The target is an Fe-S oxidoreductase from the Terrabacteria group.

Target sequence: MQLGTRWVVGQAPPQTLPDIVVTAIGDVERDLAAIGTATADWRWTLTWLEGKPVLELDDGTTISYRPDEDAASITQPQGRVEGEDDDDWG

Starting binder sequence: NNNSNKGAIEYEYSAEFALILIIVAIRDVIEAIEKGESEAIIEKAIARVRTLIRRYRRAKRREAEAAQQ

The predicted pose of the binder on its target:
Amino acid sequence: MQLGTRWVVGQAPPQTLPDIVVTAIGDVERDLAAIGTATADWRWTLTWLEGKPVLELDDGTTISYRPDEDAASITQPQGRVEGEDDDDWG
Amino acid sequence: NNNSNKGAIEYEYSAEFALILIIVAIRDVIEAIEKGESEAIIEKAIARVRTLIRRYRRAKRREAEAAQQ
């Protein structure tokens, strides 16, 4: 059974990951920090799907890798407006 | 250019998230100017705003296409 590797935001990712994936991890962490998200207790989970790394952050953000192109995709969880966002400002 | 090294990450952010990042990046530019940071630092901050605007435009296009299906 291929179990995932987990590490806390801010720690170095596993060295087995392609450089482009490591860059994508850093970009996600930088973008979340920029908007003031408290991610200190969040973890990345790395799993291997058909030999490819797939990463998921605790908020549902996913990084996938396409080896043929050495390319990564960052996909957010579906965080559409549901009427709960800034409905109550006061 | 056929393929630059730095173009291999696709940011599938929502348009709302991308917009928030732009707002924060603009605040960073203003803060750098008020702190008297070097021109190089300020130009780098402005370049990030431009990058985020391109991501926002792409996100809006993607959302419009998804709505049209």

All structures and changes in binding described here are computed predictions, not measurements.

## Design 1

How would you describe the impact of the binder swap E12->L?

Result: Negative, the prediction suggests. Binder E12 pairs its strand backbone with target I74 and hydrogen-bonds to T75. With leucine, no reliable bound arrangement emerges, perhaps because glutamate's reach and polarity suit this spot. The starting binder remains the current lead, the base for each new design until it is replaced.

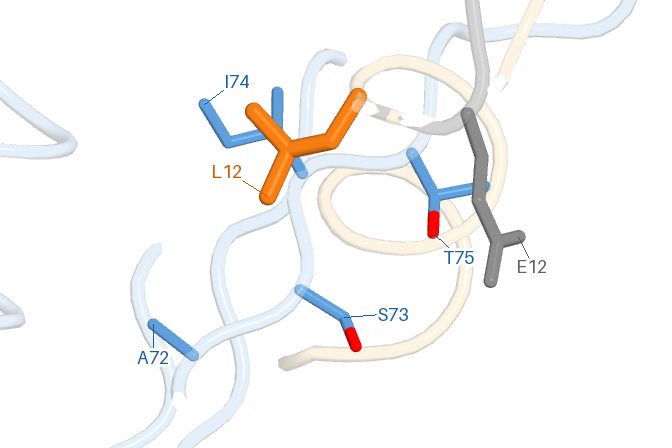
E12->L overlaid on the earlier pose near target I74 and T75, with the old side chain gray, the new one orange and target residues blue. These views use one predicted model apiece and draw its polar contacts as dashes; a bond that most other predictions lack is treated as absent in the text.

## Design 2

Is A8->P favourable or unfavourable for binding?

Result: Unfavourable, as modelled. Binder A8, in the loop before the strand, forms a backbone hydrogen bond with target A72. The proline variant cannot be placed confidently, and that contact alone does not explain why.

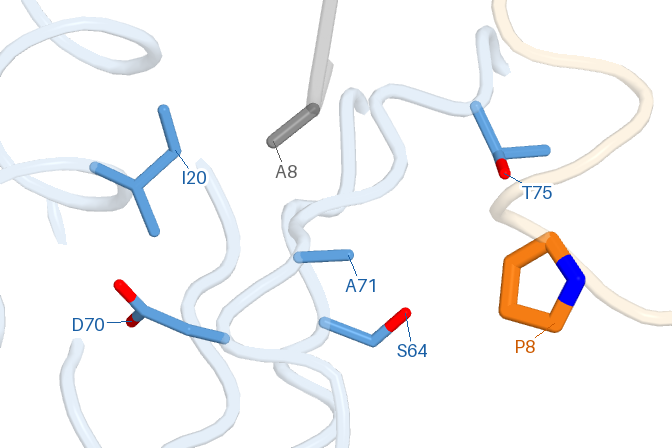
A8->P overlaid on the earlier pose near target D70 and A71.

## Design 3

Would the F17->H variant be preferred over the current lead?

Result: No, the lead is predicted to bind better. From the binder's first helix, F17 rests against target D31, L32, I35 and Q76. Histidine leaves the docking uncertain; its smaller, more polar ring probably suits the leucine and isoleucine less well.

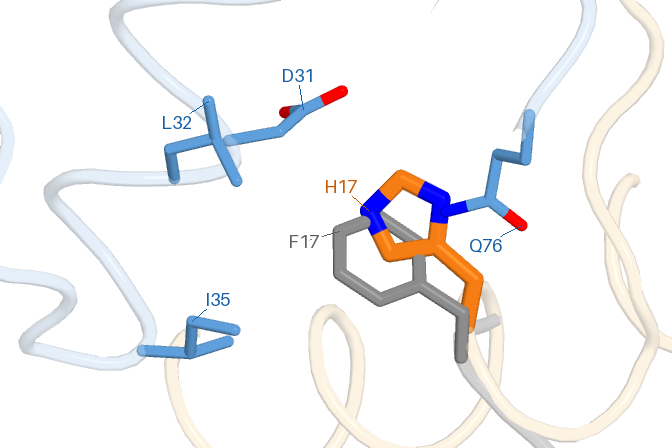
F17->H overlaid on the earlier pose among target D31, L32, I35 and Q76.

## Design 4

What impact does L21->G have on binding?

Result: A negative one is expected. Binder L21, a helical turn beyond F17, touches target D31 and I35. Glycine removes that side chain and may loosen the helix, and no dependable complex emerges.

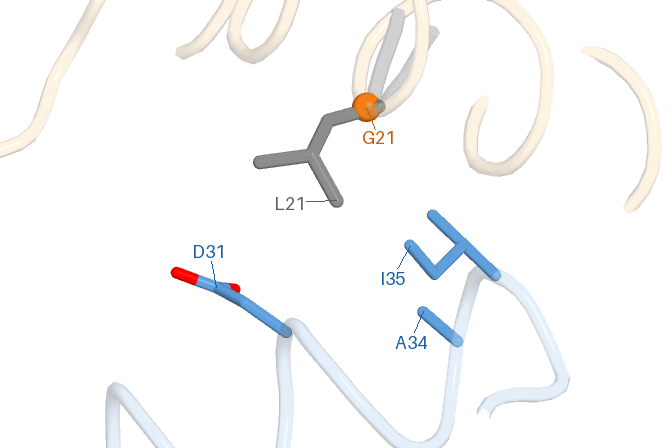
L21->G overlaid on the earlier pose near target D31, A34 and I35.

## Design 5

Are L21->V and V24->H together favourable or unfavourable?

Result: Unfavourable, by prediction. Binder L21 and V24 both cover target I35 from the first helix, with V24 also reaching target A34. The variant's placement is uncertain. Shortening one side chain and making the other polar could spoil this nonpolar patch, though neither swap is tested alone.

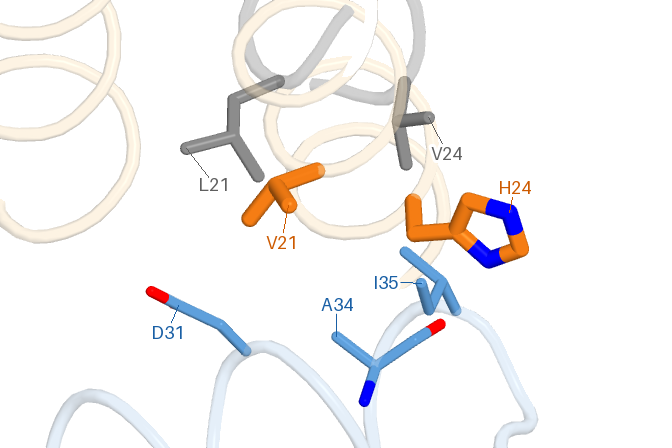
L21->V and V24->H with target D31, A34 and I35.

## Design 6

Would Y13->L engage the target better than the current lead?

Result: No, computed binding is weaker. Binder Y13, in the loop after the strand, hydrogen-bonds to target D31 and nestles against D31, I74 and Q76. Leucine has neither the hydroxyl nor the ring, which may be why it yields no convincing fit.

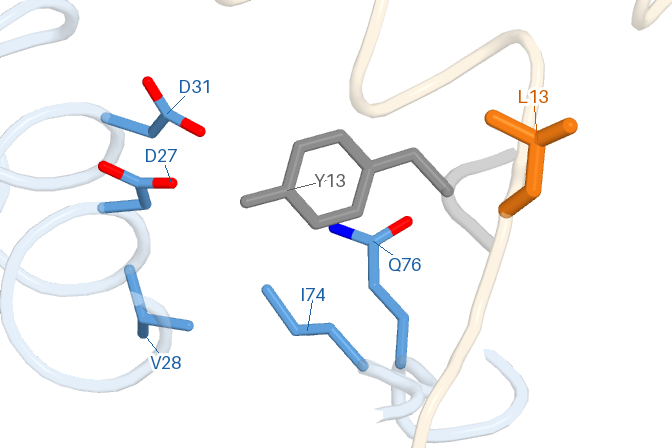
Y13->L overlaid on the earlier pose near target D31, I74 and Q76.

## Design 7

How would you describe the impact of E65->A?

Result: Negligible, according to the prediction. Neither glutamate nor alanine keeps hold of the target from this spot on the binder's second helix, so the charge appears dispensable. The swap is not kept.

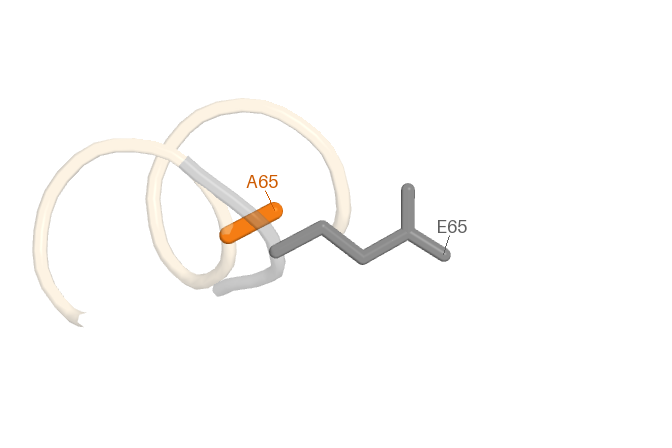
E65->A, with no target residue near enough to draw.

## Design 8

Is R48->D favourable or unfavourable for binding?

Result: Strongly favourable in the model, and this design becomes the current lead. On the binder's second helix, R48 forms a salt bridge with target D31 but also presses against the like-charged target R30. Aspartate makes no lasting contact, and binder V24 loses touch with target I35. Relief of charge repulsion plausibly outweighs those losses.

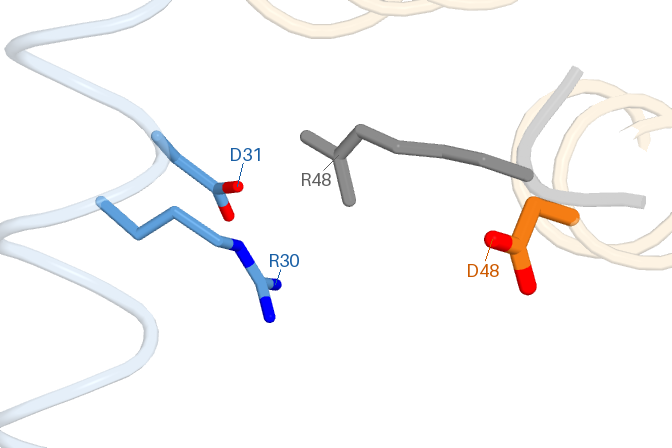
R48->D with target R30 and D31.

## Design 9

Would the Y13->K variant be preferred over the current lead?

Result: No, the lead is predicted to bind far better. Lysine could in principle pair with target D31, yet the variant finds no trustworthy position. A flexible charged chain seems a poor substitute for the binder's ring against target I74 and Q76.

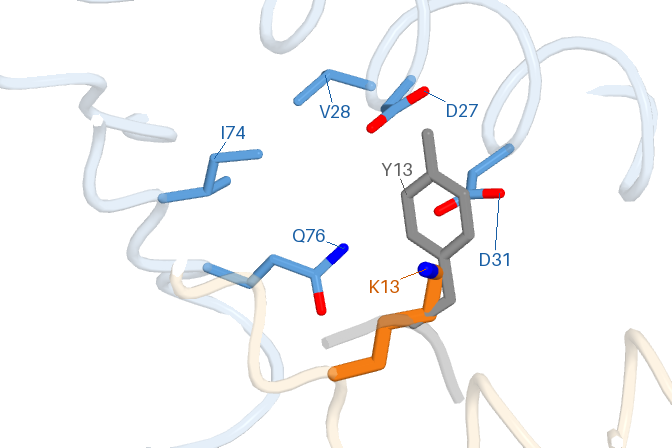
Y13->K with target D27, D31, I74 and Q76.

## Design 10

What is the combined impact of A8->I and Y13->N?

Result: Strongly negative, as computed. In the lead, these binder loop residues hydrogen-bond to target A72 and D31, respectively; the variant has no reliable docking. The swaps are not separated, but losing tyrosine is a reasonable suspect, given the results with leucine and lysine.

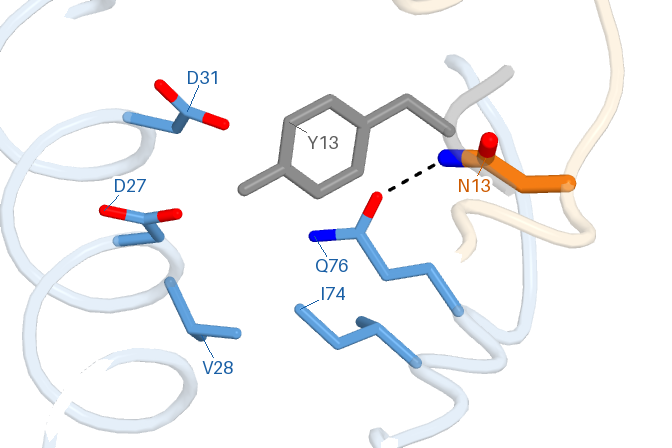
Y13->N with target D31, I74 and Q76.

## Design 11

Are N5->P and A8->P together favourable or unfavourable?

Result: Favourable, by prediction, and both join the current lead. Binder position 5 has no stable target contact before or after. P8 keeps the backbone bond to target A72 and adds packing against A71, while binder V24 regains target I35.

The prolines may steady the loop leading into the strand. Since A8->P alone fares worse in the starting binder, any benefit from it seems to depend on P5, D48 or both.

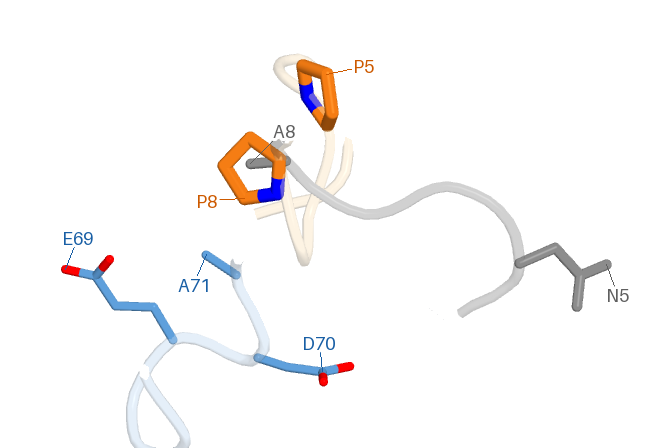
A8->P and N5->P with target E69, D70 and A71.

## Design 12

Would E63->T engage the target better than the current lead?

Result: No, the lead is expected to bind better. Binder E63, on the second helix, leans on target loop residue Q78. Threonine only grazes it, probably for lack of reach.

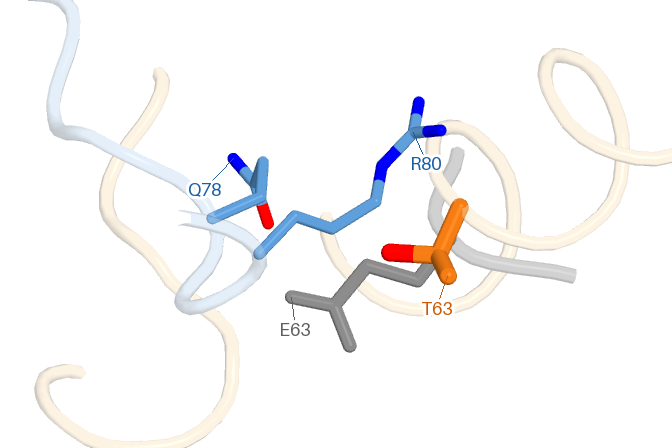
E63->T with target Q78 and R80.

## Design 13

How do D48->R and E63->Q together affect binding?

Result: Very negatively, in the model. Binder D48 has no persistent contact and E63 touches target Q78; with both replaced, the binding arrangement is uncertain. Renewed repulsion from target R30 would fit design 8, although glutamine may contribute too.

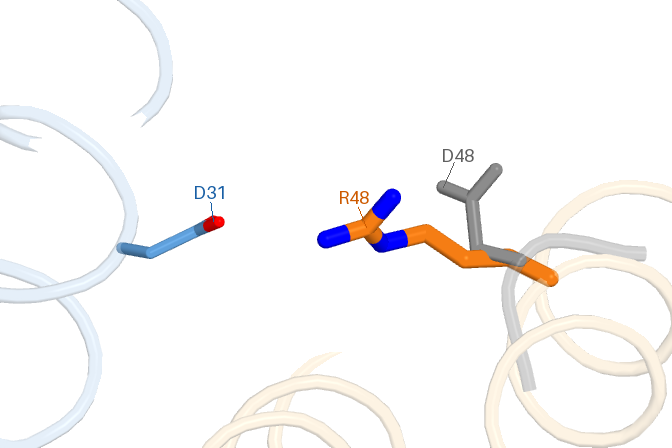
D48->R overlaid on the earlier pose near target D31.

## Design 14

Is K60->R favourable or unfavourable for binding?

Result: Neither; the prediction looks neutral. The swap preserves a positive charge on the binder's second helix, and neither side chain consistently meets the target. The lead keeps K60.

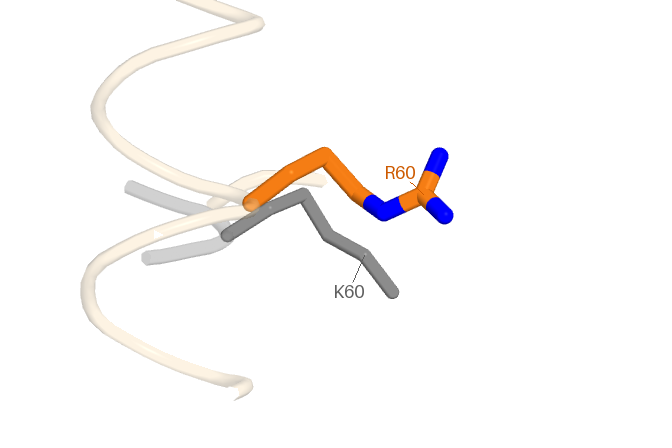
K60->R, with no target residue near enough to draw.

## Design 15

Would a variant with G7->I and P8->A be preferred over the current lead?

Result: No, its predicted binding is far weaker. In the binder's loop, isoleucine brushes target A71, where glycine has no regular contact. Alanine retains the backbone bond to target A72 but packs against target I20 instead of A71. Replacing both a flexible glycine and a rigid proline may reshape the loop; their separate effects are unknown.

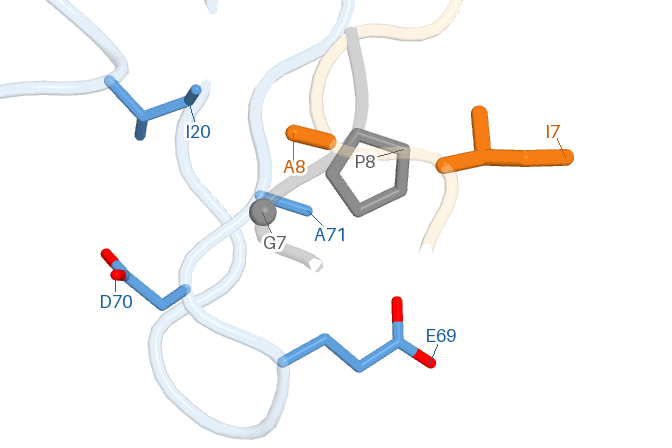
P8->A and G7->I with target I20, D70 and A71.

## Design 16

What is the combined impact of I9->R and L21->R?

Result: Strongly negative, as modelled. On the binder's strand, I9 sits among target I20, T23, A24 and I74, while binder L21 meets target D31 and I35. No credible complex emerges with the arginines. Either or both may force a bulky charge into largely nonpolar packing.

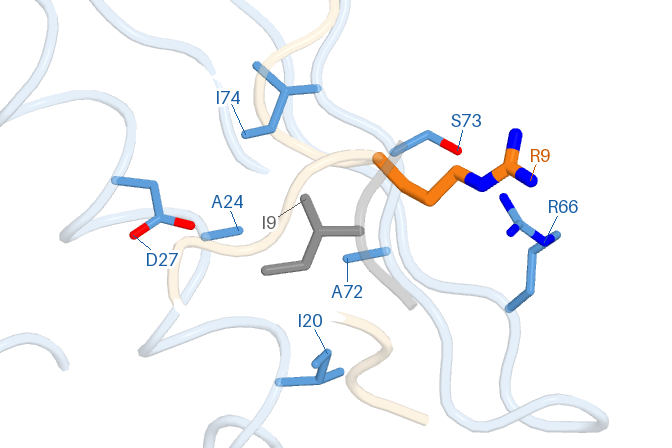
I9->R overlaid on the earlier pose near target I20, A24 and I74.

## Design 17

Is I9->V favourable or unfavourable for binding?

Result: Highly unfavourable, by prediction. Valine is just one carbon smaller, yet the binder can no longer be placed reliably. The patch formed by target I20, T23, A24 and I74 appears to need isoleucine's full size as well as its nonpolar character.

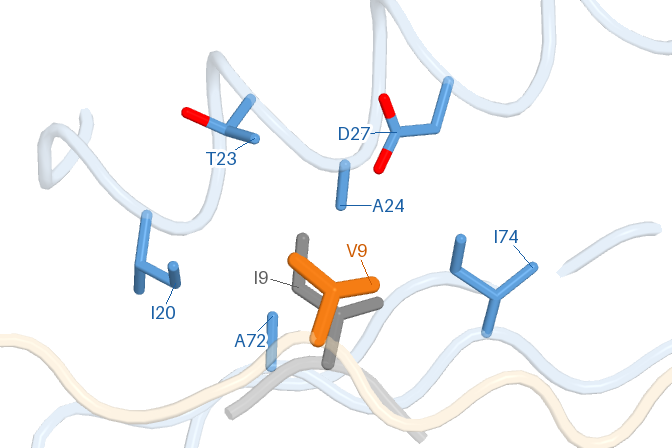
I9->V with target I20, T23, A24 and I74.

## Design 18

Would the E12->D variant be preferred over the current lead?

Result: No, the lead's computed binding is far better. Its E12 now makes backbone hydrogen bonds with target I74 and Q76, whereas aspartate pairs only with I74. The charge is unchanged, so the shorter side chain, which is generally less suited to strands, may disturb the pairing.

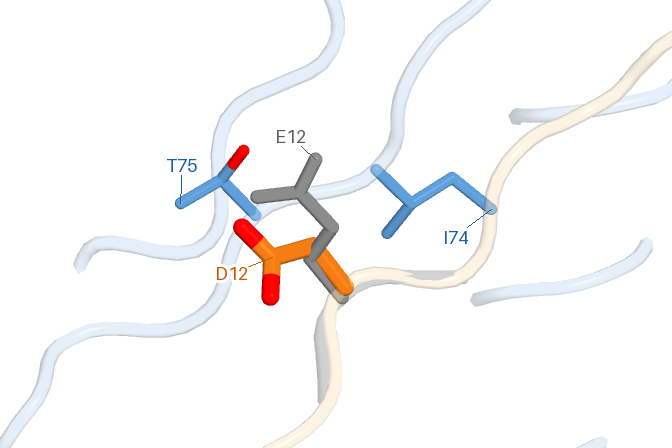
E12->D with target I74 and T75.

## Design 19

How would you describe the impact of the binder swap I20->R?

Result: Positive, the prediction suggests, and the swap is kept. On the first helix, arginine lies against target I35 as isoleucine does, and binder E12 gains packing against target T75. Arginine's long stem may preserve the contact while its charged tip faces water, though the contacts do not fully explain the gain.

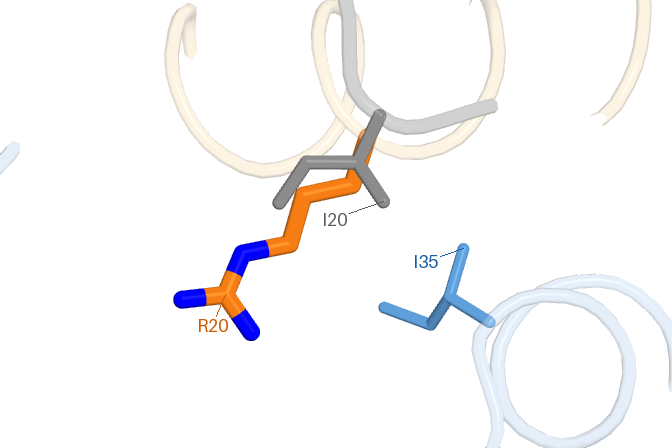
Binder I20->R with target I35.

## What this target wants

Design 19 is the best overall. It carries N5->P, A8->P, I20->R and R48->D, and is predicted to bind far better than the start.

Final binder sequence: NNNSPKGPIEYEYSAEFALRLIIVAIRDVIEAIEKGESEAIIEKAIADVRTLIRRYRRAKRREAEAAQQ

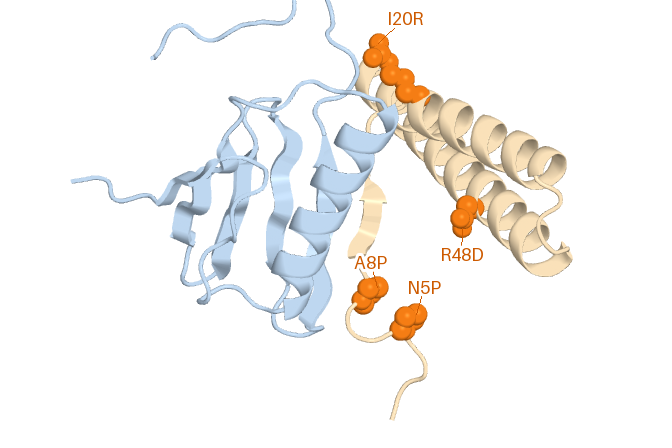
The final complex, with the target pale blue, the binder pale orange and side chains that differ from the start as orange spheres.

The predictions favour a binder whose backbone at positions 8, 10 and 12 pairs with target A72, I74 and Q76. Along this stretch they prefer isoleucine at 9 for nonpolar packing, glutamate at 12, and tyrosine at 13 for its ring and its bond to target D31. Binder Y11 and S14, never varied, add hydrogen bonds to target D27 and Q76. Prolines at 5 and 8 are favoured as a pair in a binder carrying D48.

On the first helix, the predictions favour nonpolar F17, L21 and probably V24 around target I35, with arginine alongside at 20. On the second, they prefer aspartate at 48 and a glutamate at 63 that reaches target Q78, while the swaps tried at 60 and 65 matter little. They argue against shortening binder residues 9, 12, 21 or 63, replacing Y13 or F17, and placing a positive charge beside target R30, even when it offers a salt bridge.